User: A tryptophan sits beside a phenylalanine in a loop of this PhoP family transcriptional regulator from Nocardioidaceae. How does a minibinder meet that site?

Target: MIEVQDVRVDPSTRRTWRGDREVVLSRKEFDLVHALIARAGSVVTREELMRDVWGVTFWTSSKTIDVHLGWVRRKLGDDTRQPQLITTIRGQGLRFETSVGADLTGSA

Starting binder: GSEEKRKAIEDFFREGRAEAERMERAGASEAEQQRAVDKMLDAFEKKHGKKAEKDLLEAIAIKFLQ

A model of the two together, with the target as the first chain:
């Protein structure tokens, strides 16, 4: 069980919660959240995420992460303009924030 | 979206599947495959706009990347 802020992730059951609410994620949405929360506070590069979550196929593109991030943010109830859970670090990757009130560096 | 957008997305899938098969037969590298899909997406966005491309990217994720 990994818990950061009010998000809990159980890798053994592939279940996710925001506060008291269980959040149903697709397989790839879970893999994305898990990859980030396991390294909370650190930037996970877009290259690492593509390899670890999706692998590389013809259909993967530089924008694959952004599609899934939008879905994850909606399901977790994160704000896409002022994210409190997962921020975009332009030119580098994504970070699961360890505390509320994340800095403004994560603009989409 | 519009019926035109839906057909454009279906055409993209047909062309993309054909291109993917050609590249697999040719032993294309991961980098070559990435460049090919990015080029096709760029052409789609130029022709149909960013909103249509966003819909396409979501459709790709649902169809191929779940």
């Amino acid at each position: 069980m990994i818990e950061v802020q009010d998000v809990r992730v159980d890798p053994s059951t592939r279940r996710t919660w925001r506060g008291d609410r269980e959040v149903v994620l697709s397989r790839k949405e879970f893999d994305l959240v898990h990859a980030l929360i396991a390294r909370a506070g650190s930037v996970v590069t877009r290259e690492e995420l593509m390899r670890d979550v999706w692998g590389v196929t013809f259909w993967t593109s530089s924008k694959t992460i952004d599609v899934h991030l939008g879905w994850v943010r909606r399901k977790l109830g994160d704000d896409t303009r002022q994210p409190q859970l997962i921020t975009t670090i332009r030119g580098q990757g994504l970070r699961f924030e360890t505390s509320v009130g994340a800095d403004l560096t994560g603009s989409a | 979206g519009s019926e035109e957008k839906r057909k454009a997305i279906e055409d993209f899938f047909r062309e993309g599947r054909a291109e993917a098969e050609r590249m697999e037969r040719a032993g294309a590298s991961e980098a070559e495959q990435q460049r090919a899909v990015d080029k096709m997406l760029d052409a789609f966005e130029k022709k149909h706009g960013k909103k249509a491309e966003k819909d396409l990217l979501e459709a790709i994720a649902i169809k191929f990347l779940q």

Model: Its three helices gather around the target's Trp59 and Phe58, and the third also reaches the target's Lys63 and Trp71. Every structure and outcome here is predicted, with no binding measurements involved.

User: What about A61V+F64Y in the binder's third helix? The alanine touches target Trp71, the phenylalanine Trp59.

Model: This variant ranks far higher and becomes the working design. Valine contacts target Thr64, Val67, His68 and Trp71, while tyrosine stays on Trp59. The branched valine probably fills space that alanine left empty, though either swap could contribute.

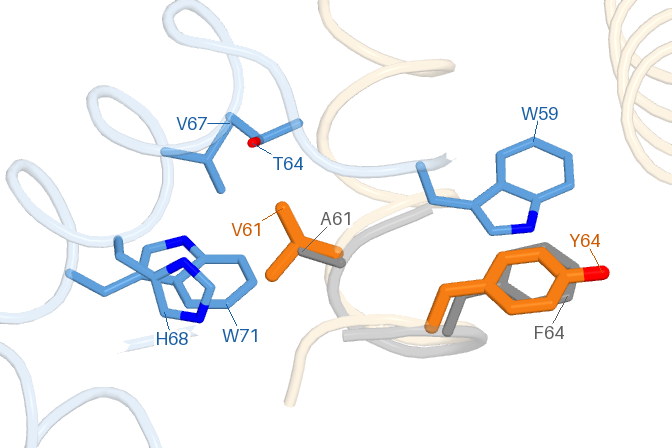
A61V+F64Y, with old side chains gray, new ones orange, and target Trp59, Thr64, Val67, His68 and Trp71 blue. Throughout, dashed lines are the polar contacts of just the one model drawn; the text goes by what most predictions agree on, which may be fewer bonds.

User: And Q34L+A36L in the second helix? The glutamine rests on target Val56; the alanine grazes Phe58.

Model: It ranks far lower. The leucines meet target Met50 and Phe58 respectively, but the binder shifts and its Gln33 stops packing against that phenylalanine. The greasier surface may favor a poorer placement.

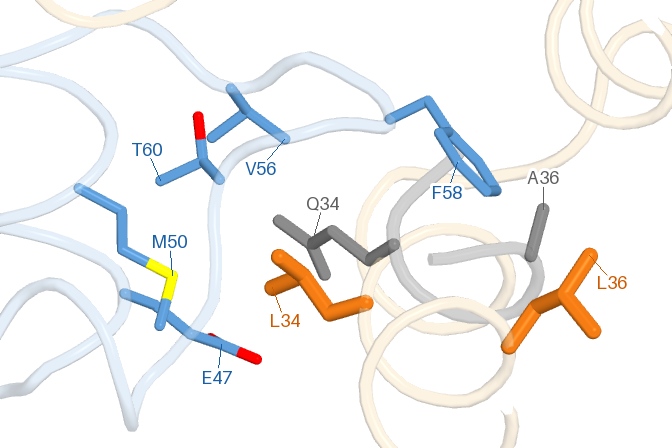
Q34L+A36L near target Met50, Val56 and Phe58.

User: L41Y+V61S changes a second-helix leucine skimming target Ser61, and the valine against Thr64, Val67, His68 and Trp71. What happens?

Model: The ranking is much lower. Tyrosine hydrogen-bonds to the target's Trp59 backbone, but serine keeps only Trp71. A small polar side chain probably covers that largely nonpolar patch poorly.

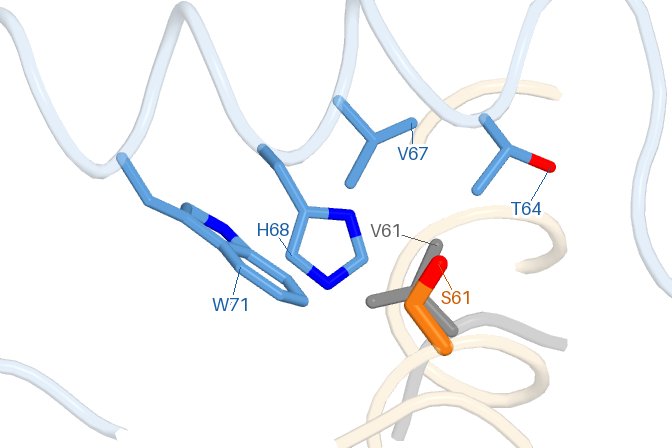
V61S beside target Thr64, Val67, His68 and Trp71.

User: How about V37T+Q66K? The second-helix valine lies against target Phe58; the terminal glutamine brushes Lys28 and nearby residues.

Model: That pair ranks lower. Threonine trades packing on target Phe58 for a backbone hydrogen bond, and lysine hardly reaches Lys28. The bond may not repay the lost nonpolar contact.

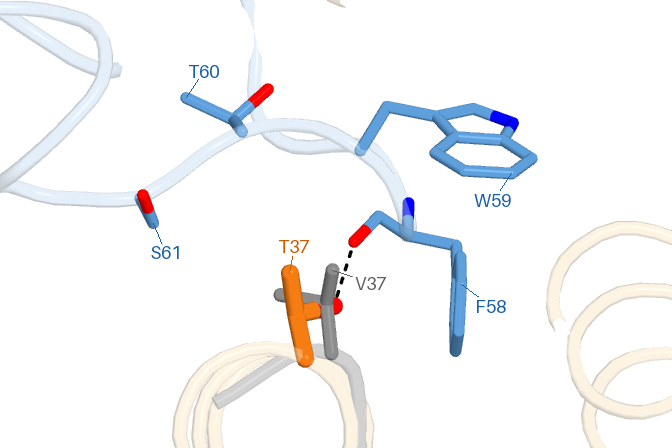
V37T beside target Phe58, Trp59, Thr60 and Ser61.

User: F12I+V61L replaces a first-helix ring on target Trp59 and the valine by Trp71. How does it fare?

Model: It ranks far lower. No reliable pose emerges, so contacts cannot explain why.

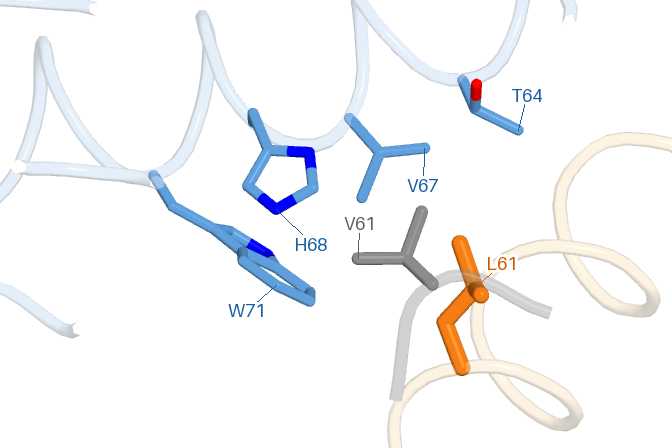
V61L overlaid on the earlier design's pose, with target Thr64, Val67, His68 and Trp71.

User: What of L57I+I62V in the third helix? The leucine leans on target Lys63; the isoleucine just reaches Trp71.

Model: This one ranks lower. Binder Ile57 adds target Thr64 and Val67, while binder Val62 has no stable partner. Losing the light tryptophan contact may matter, as may isoleucine's weaker preference for helices than leucine's.

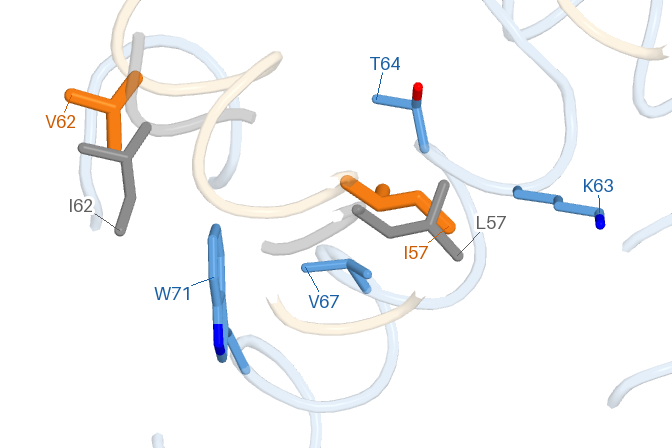
L57I+I62V near target Lys63, Thr64, Val67 and Trp71.

User: And A20G+Y64F? The first-helix alanine touches target Phe58, the tyrosine Trp59.

Model: It ranks lower than the working design. Phenylalanine retains target Trp59, but glycine scarcely meets Phe58. Removing the methyl group could both open a gap and loosen the helix.

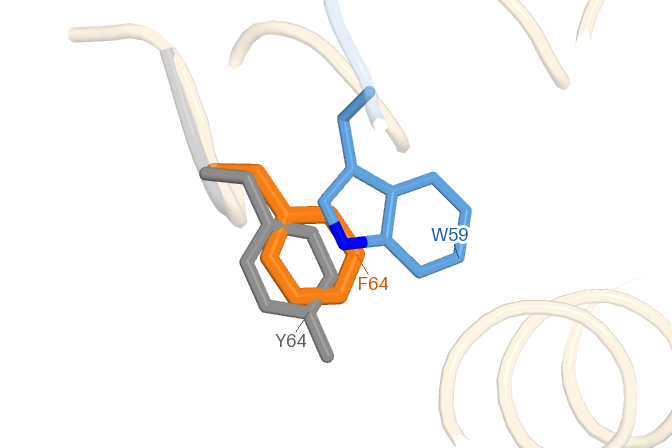
Y64F beside target Trp59.

User: In Q33A+L57R, the second-helix glutamine contacts target Phe58 and hydrogen-bonds to its backbone, while the leucine meets Lys63. What follows?

Model: A far lower rank, with no dependable pose. Alanine cannot make that bond, and arginine might repel the target's lysine, but both explanations are conjecture.

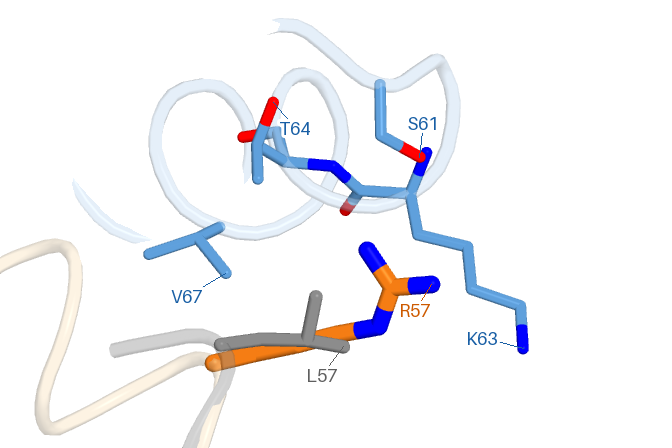
L57R overlaid on the earlier design's pose, with target Ser61, Lys63, Thr64 and Val67.

User: What about F13Y+R17F in the first helix? The phenylalanine presses on target Trp59, which the arginine only grazes.

Model: The variant ranks much lower. Its placement is too uncertain to show which swap is responsible.

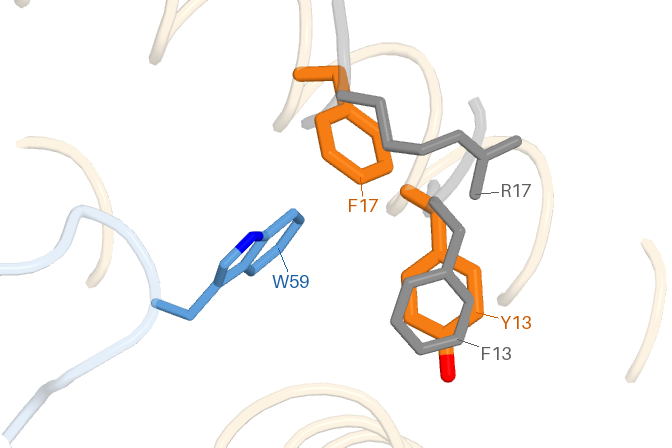
F13Y+R17F around target Trp59.

User: And I60W+Q66E? The third-helix isoleucine sits against target Trp59; the glutamine lightly touches Arg27 and its neighbors.

Model: Together they rank far lower. Tryptophan hydrogen-bonds to the target's Trp59 backbone, and glutamate's backbone bonds to Arg27. However, binder Phe12 loses target Trp59, suggesting that the bulky newcomer displaces an existing partner.

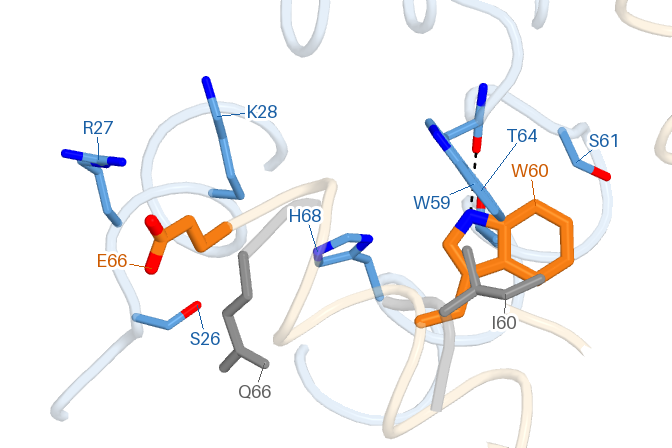
I60W+Q66E with target Arg27, Trp59, Ser61 and Thr64.

User: F13L+A20V alters first-helix contacts with target Trp59 and Phe58 respectively. Where does it rank?

Model: Far lower, and without a trustworthy pose. Losing a ring or crowding the alanine's spot could be the cause, but no contacts confirm either.

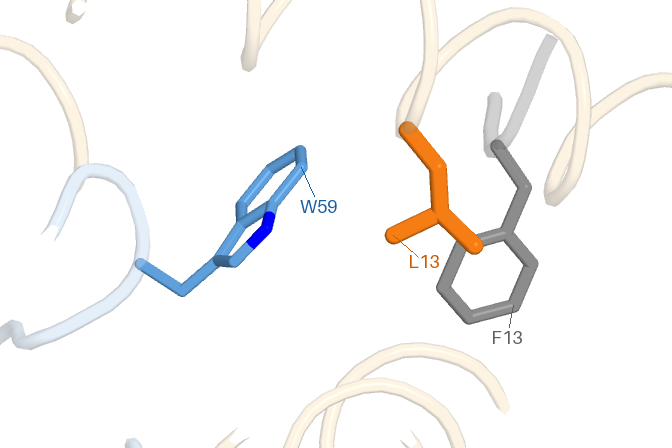
F13L beside target Trp59.

User: How about V61M+I62L? The valine spans target Thr64, Val67, His68 and Trp71; the isoleucine skims Trp71.

Model: This ranks far lower. Methionine keeps only target His68 and Trp71, and leucine makes no lasting contact. A long, flexible chain seems to fit less snugly than compact valine.

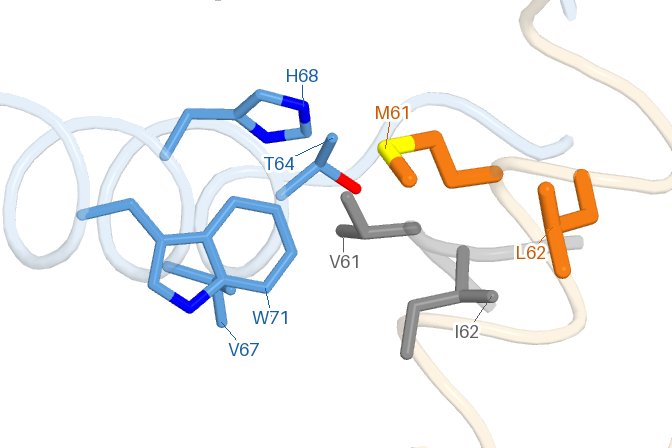
V61M+I62L near target Thr64, Val67, His68 and Trp71.

User: What about E30Q+V37F in the second helix? The glutamate rests on target Val56, the valine on Phe58.

Model: It ranks higher, so both swaps join the working design. Glutamine keeps target Val56, while phenylalanine spreads across Phe58, Trp59, Thr60, Ser61 and Thr64. That broader coverage is a likely reason, although removing a charge may also help.

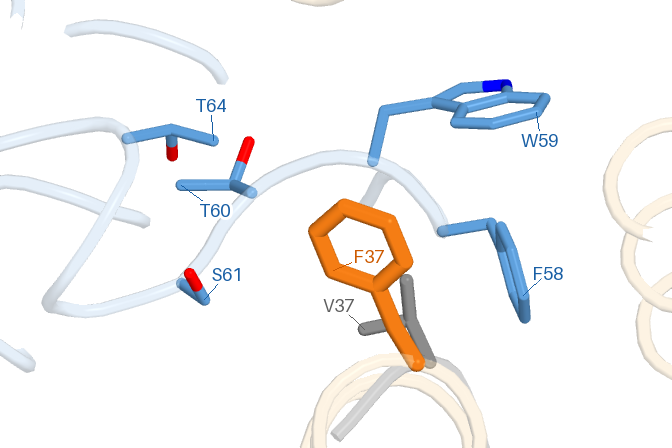
V37F with target Phe58, Trp59, Thr60, Ser61 and Thr64.

User: And E53H+V61L? The third-helix glutamate forms a salt bridge with target Lys63; the valine occupies the patch beside Trp71.

Model: The result is a far lower rank. Leucine keeps all of valine's partners, but histidine hardly meets target Lys63, and binder Glu45 loses its bridge to that lysine too. Lost charge pairing is plausibly costly, though leucine may share the blame.

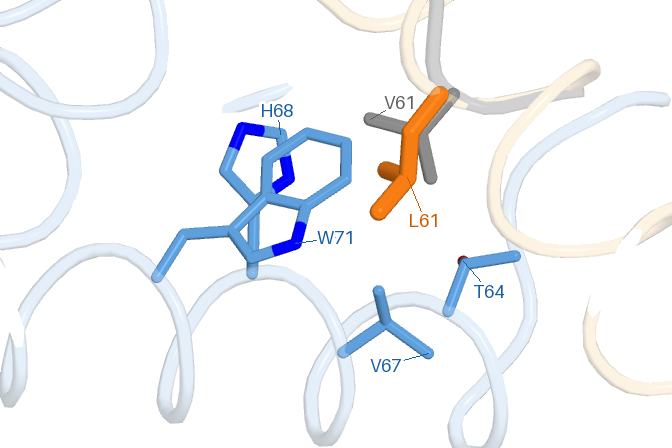
V61L beside target Thr64, Val67, His68 and Trp71.

User: G16W+L57Q replaces a first-helix glycine grazing target Phe58 and Trp59, and the leucine on Lys63. What happens?

Model: It ranks much lower and has no convincing pose. Tryptophan may not fit where glycine sat, but that is a guess.

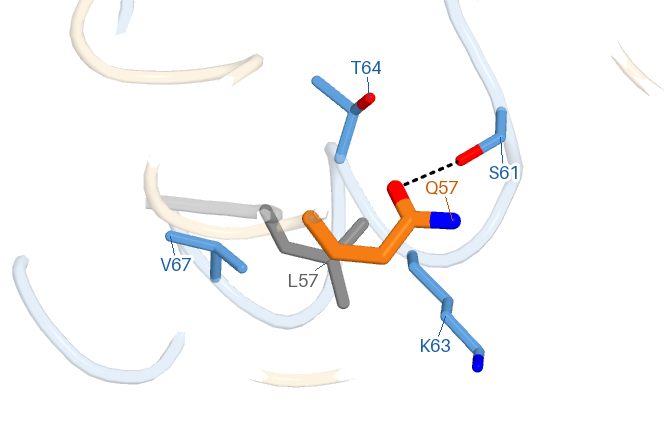
L57Q near target Ser61, Lys63, Thr64 and Val67.

User: How about Q33Y+Y64L? The glutamine lies against target Phe58, the tyrosine against Trp59.

Model: This variant ranks higher and becomes the working design. The new tyrosine covers target Val56, Thr57 and Phe58, while leucine retains Trp59. Binder Gln30 leaves target Val56 and hydrogen-bonds to Thr60. Fuller coverage of the loop may explain the gain, though neither swap is isolated.

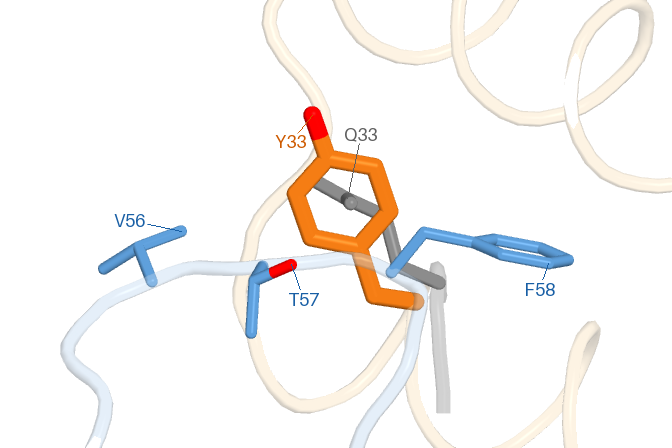
Q33Y beside target Val56, Thr57 and Phe58.

User: And Q30L+F37K? The glutamine hydrogen-bonds to target Thr60 and the Thr57 backbone; the phenylalanine covers Phe58 through Ser61, plus Thr64.

Model: That ranks far lower. Leucine touches target Val56 but cannot keep those bonds. Lysine bonds to the loop's backbone, yet binder Asp42 and Glu45 lose their salt bridges to target Lys63. Its new bonds probably cannot offset these losses and the missing ring.

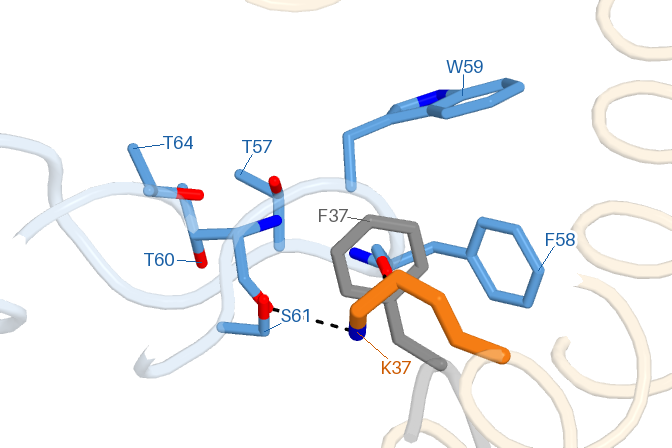
F37K with target Phe58, Trp59, Thr60 and Ser61.

User: Which design ranks highest overall?

Model: The one carrying E30Q+Q33Y+V37F+A61V+F64L, which ranks far higher than the start and has a confidently predicted interface.

Its sequence: GSEEKRKAIEDFFREGRAEAERMERAGASQAEYQRAFDKMLDAFEKKHGKKAEKDLLEAIVIKLLQ

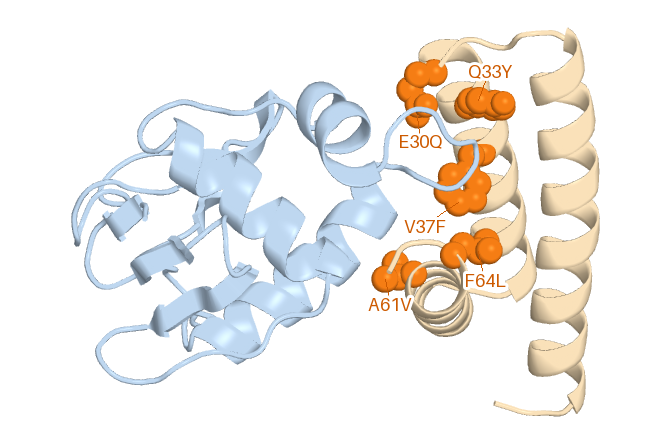
The final complex, with the target pale blue, the binder pale orange and side chains changed from the start as orange spheres.

User: So what does this target want from a binder?

Model: The predictions favor a nonpolar cradle for its aromatic loop. Binder Phe12, Phe13, Ile60, Leu64 and Leu65 surround target Trp59, and binder position 64 need not be aromatic. Binder Ala20 and Met23 meet target Phe58, while rings at binder positions 33 and 37 cover the loop and Gln30 supplies hydrogen bonds.

Along the target's neighboring helix, they favor compact valine at binder position 61, against target Thr64, Val67, His68 and Trp71. For target Lys63, they favor packing from binder Leu57 and acidic partners at binder positions 42, 45 and 53.

They disfavor variants with serine, leucine or methionine at binder position 61, polar side chains at 37 or 57, tryptophan at 16 or 60, or replacements for Phe12 and Phe13. Because the swaps come in pairs, each of these single-position lessons remains an inference.